Biochemist: What surface of the target does the binder cover?

Structural biologist: A patch of helices, strands and adjoining loops on a DUF4019 domain-containing protein from Gammaproteobacteria. The structures and binding effects here are a model's predictions, plausible guesses rather than measurements.

Biochemist: The binder is an antibody Fv, numbered sequentially along each chain. I call its residues heavy or light, and unlabelled ones belong to the target.

Target: MKKLILILSLCISSVAWANPMSGSSAAQEWLNIIDAGQYGESWQKAGSFFKSQLSQNKWESILKGIRIPLGKVTSRAELSAKKYSTLPGVPDGKYLVIQFKTEFQNKKSSTETLTLSKNSGQWLPVGYFIN

Starting design: VH: DVQLQESGPSLVKPSQTLSLTCSVTGDSVSSNEWSWIRKFPGNRLEYMGYVALFVPPEYNPSLKSRISITRDTSKNQYYLDLNSVTTEDTATYYCANLNSGYWGQGTLVTVSA VL: DIVLTQSPATLSVTPGNSVSLSCRASQSISMFLHWYQQKSHESPRLLIKAASTLASGIPSRFSGSGSGTDFTLSINSVETEDFGMYFCQQSYSSPLTFGGGTKLEIK

Structure prediction before any mutation:
């Protein structure tokens, strides 16, 4: 009981502690938004190039179609994190592609692939794919 | 309305590279995953692979290093390259967006000397 | 690779009657089974997603059911435009695979 107000202050301060997040930490934070069903929020927190290519409404429709049938995430483990200076069909830059071994309620063996770009000086999501 | 259209040669010689183009209208190749599928004589369908924005392509292991799927967002096109073809690669080739269920009309490619 | 076995290979039906097409998976694929129609000289057309969800623009006479290994596409009151090939496709495991098809033809 005695520390509830302090806990709220510490939650706000945790954002103030962030150095530019590592790619893995940025990935985890963004996936937590998606896991909570907050698909519009995930678009709002994505990189600007991603947003220029894909509307929020379209993104929400895509994620609903993919994530709702899968059900809740029951486990997630990072498989790999690879840096790239080039990816197909996009400008050269700094990219991090992270793959996860993920279990869902309705699919026990999946691979999630998340791509981040460091265009703004911090890792922001620019791509997400399951399977 | 999303439309996909395959284009490329209808005849390729053995050992050459089969190269196909898929032109997309009504949607952006940057917004989703885009696939190549082929149908062999006898109606057997084979998923070949896909490309999506900002992720490495993923390919059917049966095609190993023979396959490359790429895209050009400025032209709103994506491509199939299949190296070292044999007569067993004779098939109707489709480009498709499997999430939305839109397919091209298909293009028959014959591999013959 | 997950094998999808469709049966029957050919189904002859008089328009107005109802039919069911079967797709069986070699292992459980949960609900990640999709149905396509392909008419002669046309591209495949998505009918059913995720076992039972009717795709946009598809008539309500089409329906899908099943989960795990056994899946069914049903067509109530077959119409003449329904004749053609029907394929199931799984998206549970890479590589994605297709069934061998069922030909629906006029009796």
């Amino acid at each position: 009981m005695k520390k509830l107000i302090l806990i709220l202050s510490l939650c706000i301060s945790s954002v103030a502690w962030a150095n530019p997040m590592s790619g893995s930490s940025a990935a985890q934070e963004w996936l937590n938004i998606i896991d909570a069903g907050q698909y519009g929020e995930s678009w709002q927190k994505a990189g600007s190039f991603f947003k220029s290519q894909l509307s929020q409404n379209k993104w929400e429709s895509i994620l609903k179609g993919i994530r709702i049938p899968l059900g809740k995430v029951t486990s997630r483990a990072e498989l790999s994190a690879k840096k790239y200076s080039t990816l197909p069909g996009v400008p050269d830059g700094k990219y991090l592609v992270i793959q996860f071994k993920t279990e869902f309620q309705n699919k026990k063996s999946s691979t999630e692939t998340l791509t981040l770009s460091k265009n703004s000086g911090q890792w922001l999501p620019v791509g997400y794919f399951i399977n | 309305d999303v439309q996909l259209q395959e284009s490329g040669p209808s005849l390729v010689k053995p050992s050459q590279t089969l190269s196909l183009t898929c032109s997309v209208t009504g949607d952006s190749v940057s917004s989703n995953e885009w696939s190549w599928i082929r149908k062999f004589p006898g109606n057997r369908l084979e998923y070949m692979g896909y490309v999506a924005l900002f992720v490495p392509p993923e390919y059917n292991p049966s095609l190993k290093s023979r396959i490359s799927i790429t895209r050009d967002t400025s032209k709103n096109q994506y491509y199939l390259d299949l190296n070292s073809v044999t007569t067993e690669d004779t098939a109707t080739y489709y480009c498709a967006n499997l999430n939305s269920g839109y397919w091209g009309q298909g293009t028959l490619v014959t591999v013959s000397a | 690779d997950i094998v999808l076995t469709q049966s029957p290979a050919t189904l002859s039906v008089t328009p107005g009657n109802s039919v069911s097409l079967s797709c069986r998976a070699s292992q459980s694929i949960s609900m990640f089974l999709h149905w396509y129609q392909q008419k002669s000289h046309e591209s495949p057309r998505l009918l059913i997603k995720a076992a039972s969800t009717l795709a946009s623009g598809i008539p309500s006479r089409f329906s899908g059911s099943g989960s795990g290994t056994d899946f069914t596409l049903s067509i109530n009151s077959v119409e003449t435009e329904d004749f053609g090939m029907y394929f199931c496709q799984q998206s549970y495991s890479s590589p994605l695979t297709f069934g061998g098809g069922t030909k629906l033809e006029i009796k």

The first candidate is light F32V, in CDR-L1. What does the phenylalanine touch?

Structural biologist: That is unclear, because the starting design has no reliable placement on the target. The candidate is predicted to bind worse. Its position is also uncertain, so contacts offer no explanation.

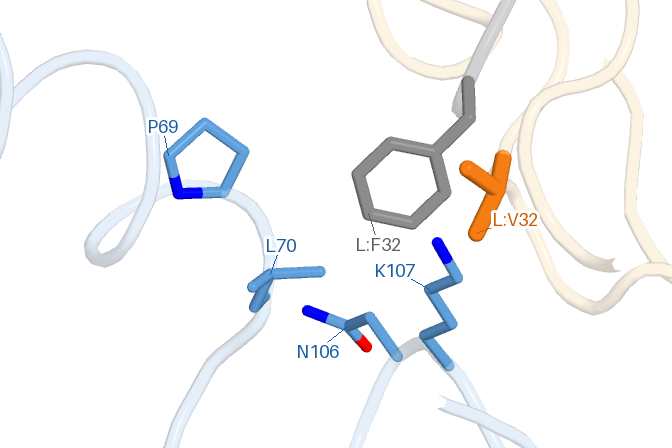
Light F32V near P69, L70, N106 and K107, with the old side chain gray, the new one orange and target residues blue. Only one of the repeated predictions is pictured each time, with dashes for its possible hydrogen bonds; some don't hold up in repeat predictions, and the text doesn't count them.

Biochemist: What about heavy N32Y, in CDR-H1?

Structural biologist: The asparagine's partners are equally uncertain. Predicted affinity is far higher, and the antibody now has a defined position. The tyrosine lies against I62, I66 and F129 and hydrogen-bonds to the backbone of I130. A ring with a polar tip probably anchors it by covering hydrophobic surface while satisfying a backbone group. This becomes the template, the design that further mutations build on.

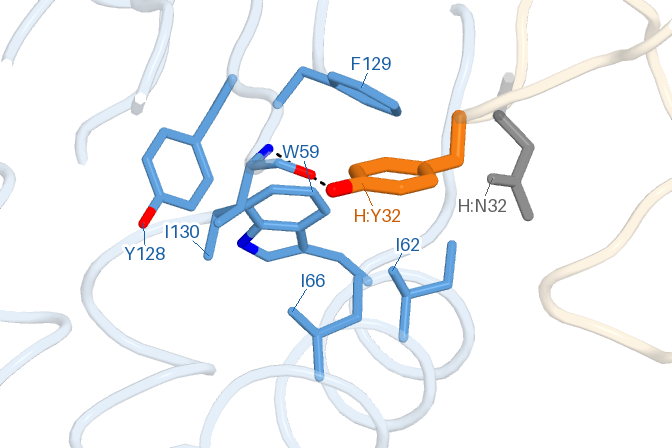
Heavy N32Y with I62, I66, F129 and I130.

Biochemist: And heavy S30T, in the same loop?

Structural biologist: The serine touches Q53 and hydrogen-bonds to it. Predicted affinity is essentially unchanged. Threonine also meets Q53, bonding to its backbone, so either small hydroxyl residue seems to serve. The template keeps serine.

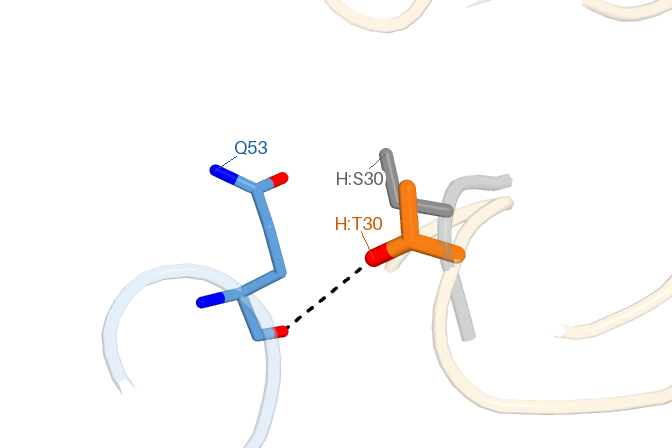
Heavy S30T beside Q53.

Biochemist: What does light F32I do?

Structural biologist: In this template, the phenylalanine rests on P69, L70, N106 and K107. The candidate is predicted to bind worse. Isoleucine loses P69 and only grazes the others, though light S30 picks up contact with N106. Like valine, it probably lacks the ring's reach and breadth.

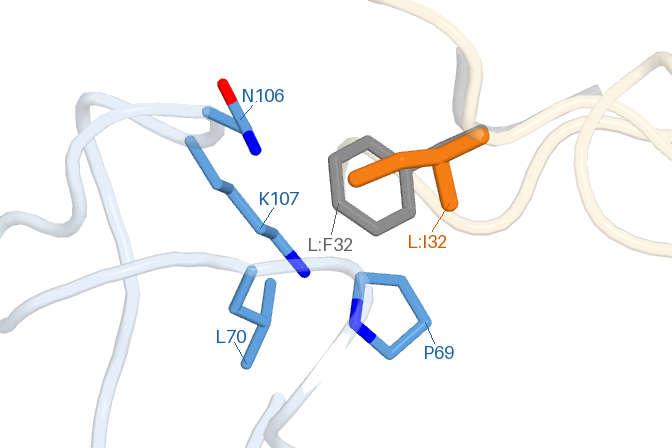
Light F32I with P69, L70, N106 and K107.

Biochemist: How about a similar swap in CDR-H2, heavy F54I?

Structural biologist: That ring sits among F49, V90, Y95, T115 and V126, and its backbone hydrogen-bonds to T115. The two versions are predicted to bind about equally. Isoleucine keeps everything except Y95, suggesting that this pocket accepts a hydrophobic side chain without a ring. Phenylalanine stays.

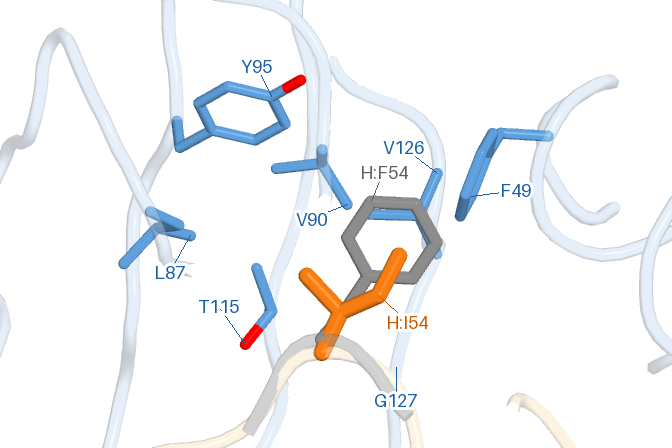
Heavy F54I among F49, V90, Y95, T115 and V126.

Biochemist: Next is heavy S31W, in CDR-H1.

Structural biologist: The serine just brushes L54. With tryptophan, predicted affinity is lower. Yet it contacts L54, K58 and I62, and heavy R71 gains a hydrogen bond to the backbone of P88. The contacts don't explain the loss, and the mutation is dropped.

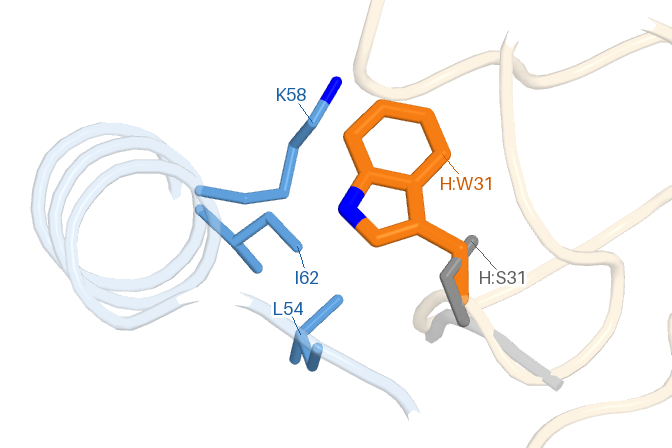
Heavy S31W with L54, K58 and I62.

Biochemist: What happens with heavy Y32G?

Structural biologist: It removes the side chain that meets I62, I66, F129 and the I130 backbone. This candidate is predicted to bind far worse. The antibody can no longer be placed reliably, which supports the idea that the tyrosine is an anchor.

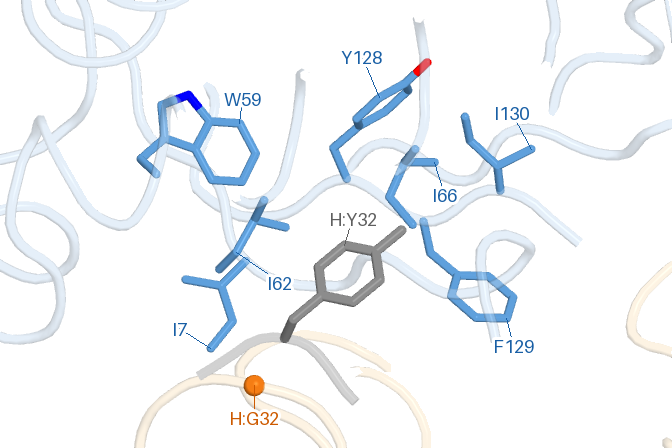
Heavy Y32G with I62, I66, F129 and I130.

Biochemist: And its neighbor, with heavy E33P?

Structural biologist: The glutamate leans against F129. Predicted affinity comes out lower. Proline still touches F129, but heavy A52 loses that contact and heavy E58 loses its hydrogen bond to N131. Proline's constrained backbone may shift the nearby CDR-H2. Glutamate stays.

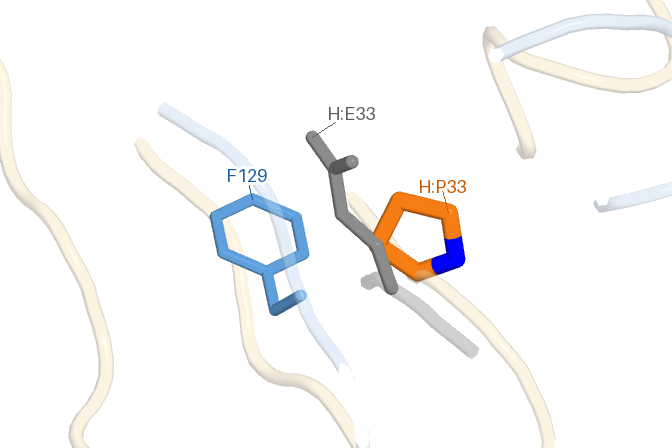
Heavy E33P beside F129.

Biochemist: In CDR-H3, what comes of heavy N99L?

Structural biologist: The asparagine makes only glancing contact with I66. The leucine version is predicted to bind better. It settles against I62 and I66, and heavy V55 gains contact with Y128. A nonpolar side chain likely suits those helical isoleucines better than an amide does. This is the new template.

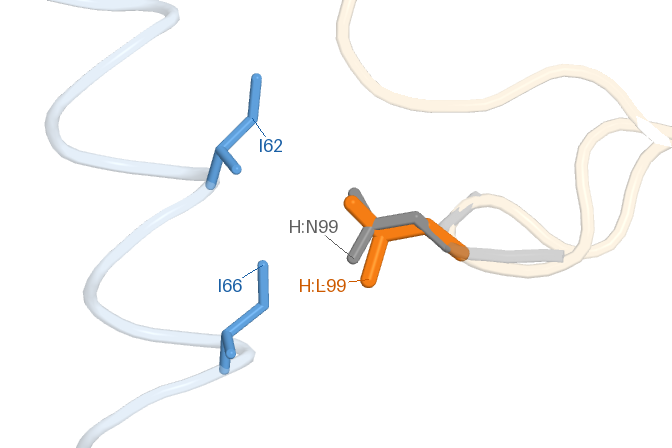
Heavy N99L with I62 and I66.

Biochemist: Now take heavy S30T together with heavy A52V.

Structural biologist: The serine touches and hydrogen-bonds to Q53, while the alanine, in CDR-H2, touches F129. For the pair, predicted affinity is higher. Threonine bonds to the Q53 backbone, and valine stays against F129. Nearby, heavy L53 trades F50 and L54 for Q53, while heavy F54 leaves Q53 and gains Y95 and T115.

Heavy S30T alone made little difference earlier, so valine may help by reseating the loop, but it is never tried alone. Both mutations enter the template.

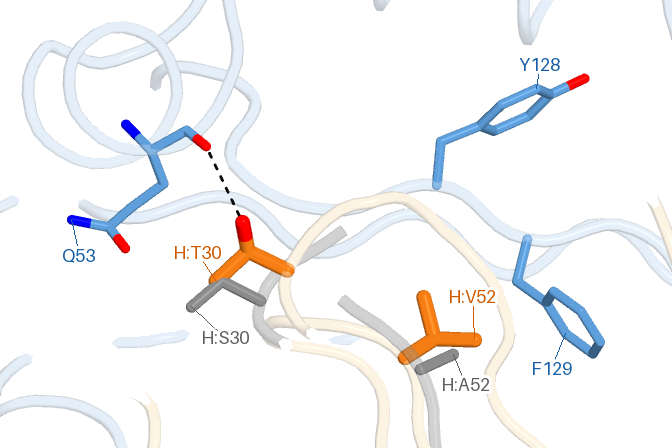
Heavy S30T and heavy A52V with Q53, Y128 and F129.

Biochemist: How does heavy L99F fare?

Structural biologist: The leucine now lies along I62, G65 and I66. With phenylalanine, the antibody is predicted to bind worse. It touches the same residues, so the contacts alone give no reason. Perhaps a rigid ring fits the helix surface less well. Leucine stays.

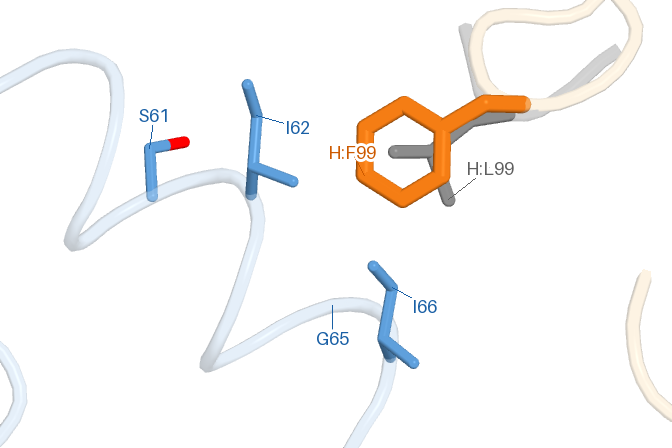
Heavy L99F with I62, G65 and I66.

Biochemist: What about heavy F54K?

Structural biologist: The phenylalanine occupies the pocket of F49, V90, Y95, T115 and V126. Predicted affinity is far lower. Lysine keeps the backbone hydrogen bond and every partner but Y95. Isoleucine lost Y95 with no evident penalty, so the likely cost is burying a charge in largely nonpolar surroundings. The template is unchanged.

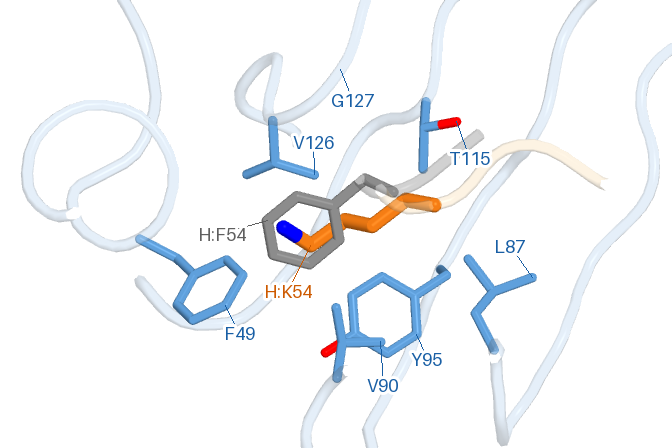
Heavy F54K among F49, V90, Y95, T115 and V126.

Biochemist: And heavy V55I, next along the loop?

Structural biologist: The valine lies on the strands, against T113, G127, Y128 and F129. This candidate is predicted to bind better. Isoleucine has the same partners, and its extra carbon may fill the space over G127 more snugly. It joins the template.

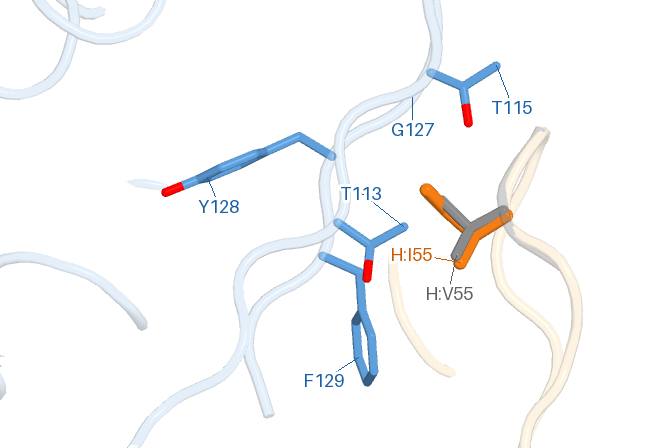
Heavy V55I with T113, G127, Y128 and F129.

Biochemist: What if heavy Y32N restores the original residue?

Structural biologist: The tyrosine still holds I62, I66, F129 and the I130 backbone. Without it, predicted affinity is far lower. Asparagine only skims I62, and heavy L99 loses G65 and I66. The tyrosine appears to support its neighbor's contacts as well as making its own, and it stays.

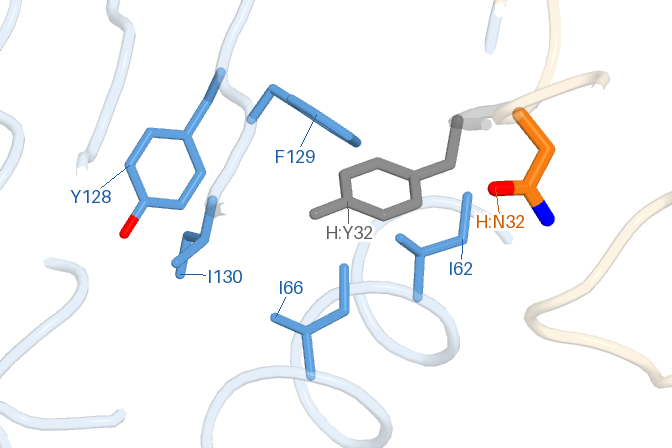
Heavy Y32N with I62, I66, F129 and I130.

Biochemist: Which design is best overall?

Structural biologist: The one with heavy S30T, N32Y, A52V, V55I and N99L and the original light chain. It is predicted to bind far better than the start, with a confidently modelled interface.

Final design: VH: DVQLQESGPSLVKPSQTLSLTCSVTGDSVTSYEWSWIRKFPGNRLEYMGYVVLFIPPEYNPSLKSRISITRDTSKNQYYLDLNSVTTEDTATYYCANLLSGYWGQGTLVTVSA VL: DIVLTQSPATLSVTPGNSVSLSCRASQSISMFLHWYQQKSHESPRLLIKAASTLASGIPSRFSGSGSGTDFTLSINSVETEDFGMYFCQQSYSSPLTFGGGTKLEIK

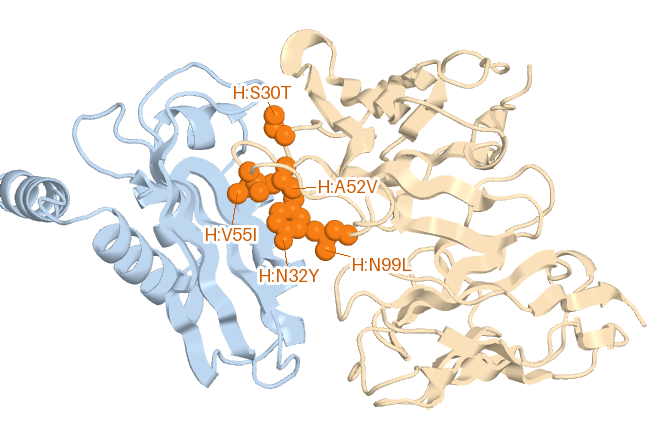
The whole final complex, with the target pale blue, the binder pale orange and side chains that differ from the start as orange spheres.

Biochemist: So what does this target want from a binder?

Structural biologist: The predictions favor hydrophobic side chains sized to each site. Foremost is tyrosine at heavy 32, bridging I62, I66 and F129 and bonding to the I130 backbone. They also favor phenylalanine or isoleucine at heavy 54, isoleucine on the strands at heavy 55, leucine on the helix at heavy 99, and phenylalanine at light 32. Valine at heavy 52 is favored in combination with threonine at heavy 30.

Polar contacts complete the modelled interface, including a salt bridge from heavy D27 to K58 and a hydrogen bond from heavy E58 to N131, though neither binder position is varied.

The predictions argue against small replacements at heavy 32, lysine in the heavy 54 pocket, proline at heavy 33 and branched aliphatic residues at light 32. They also disfavor extra bulk at heavy 31 or heavy 99, even when it keeps or adds contacts.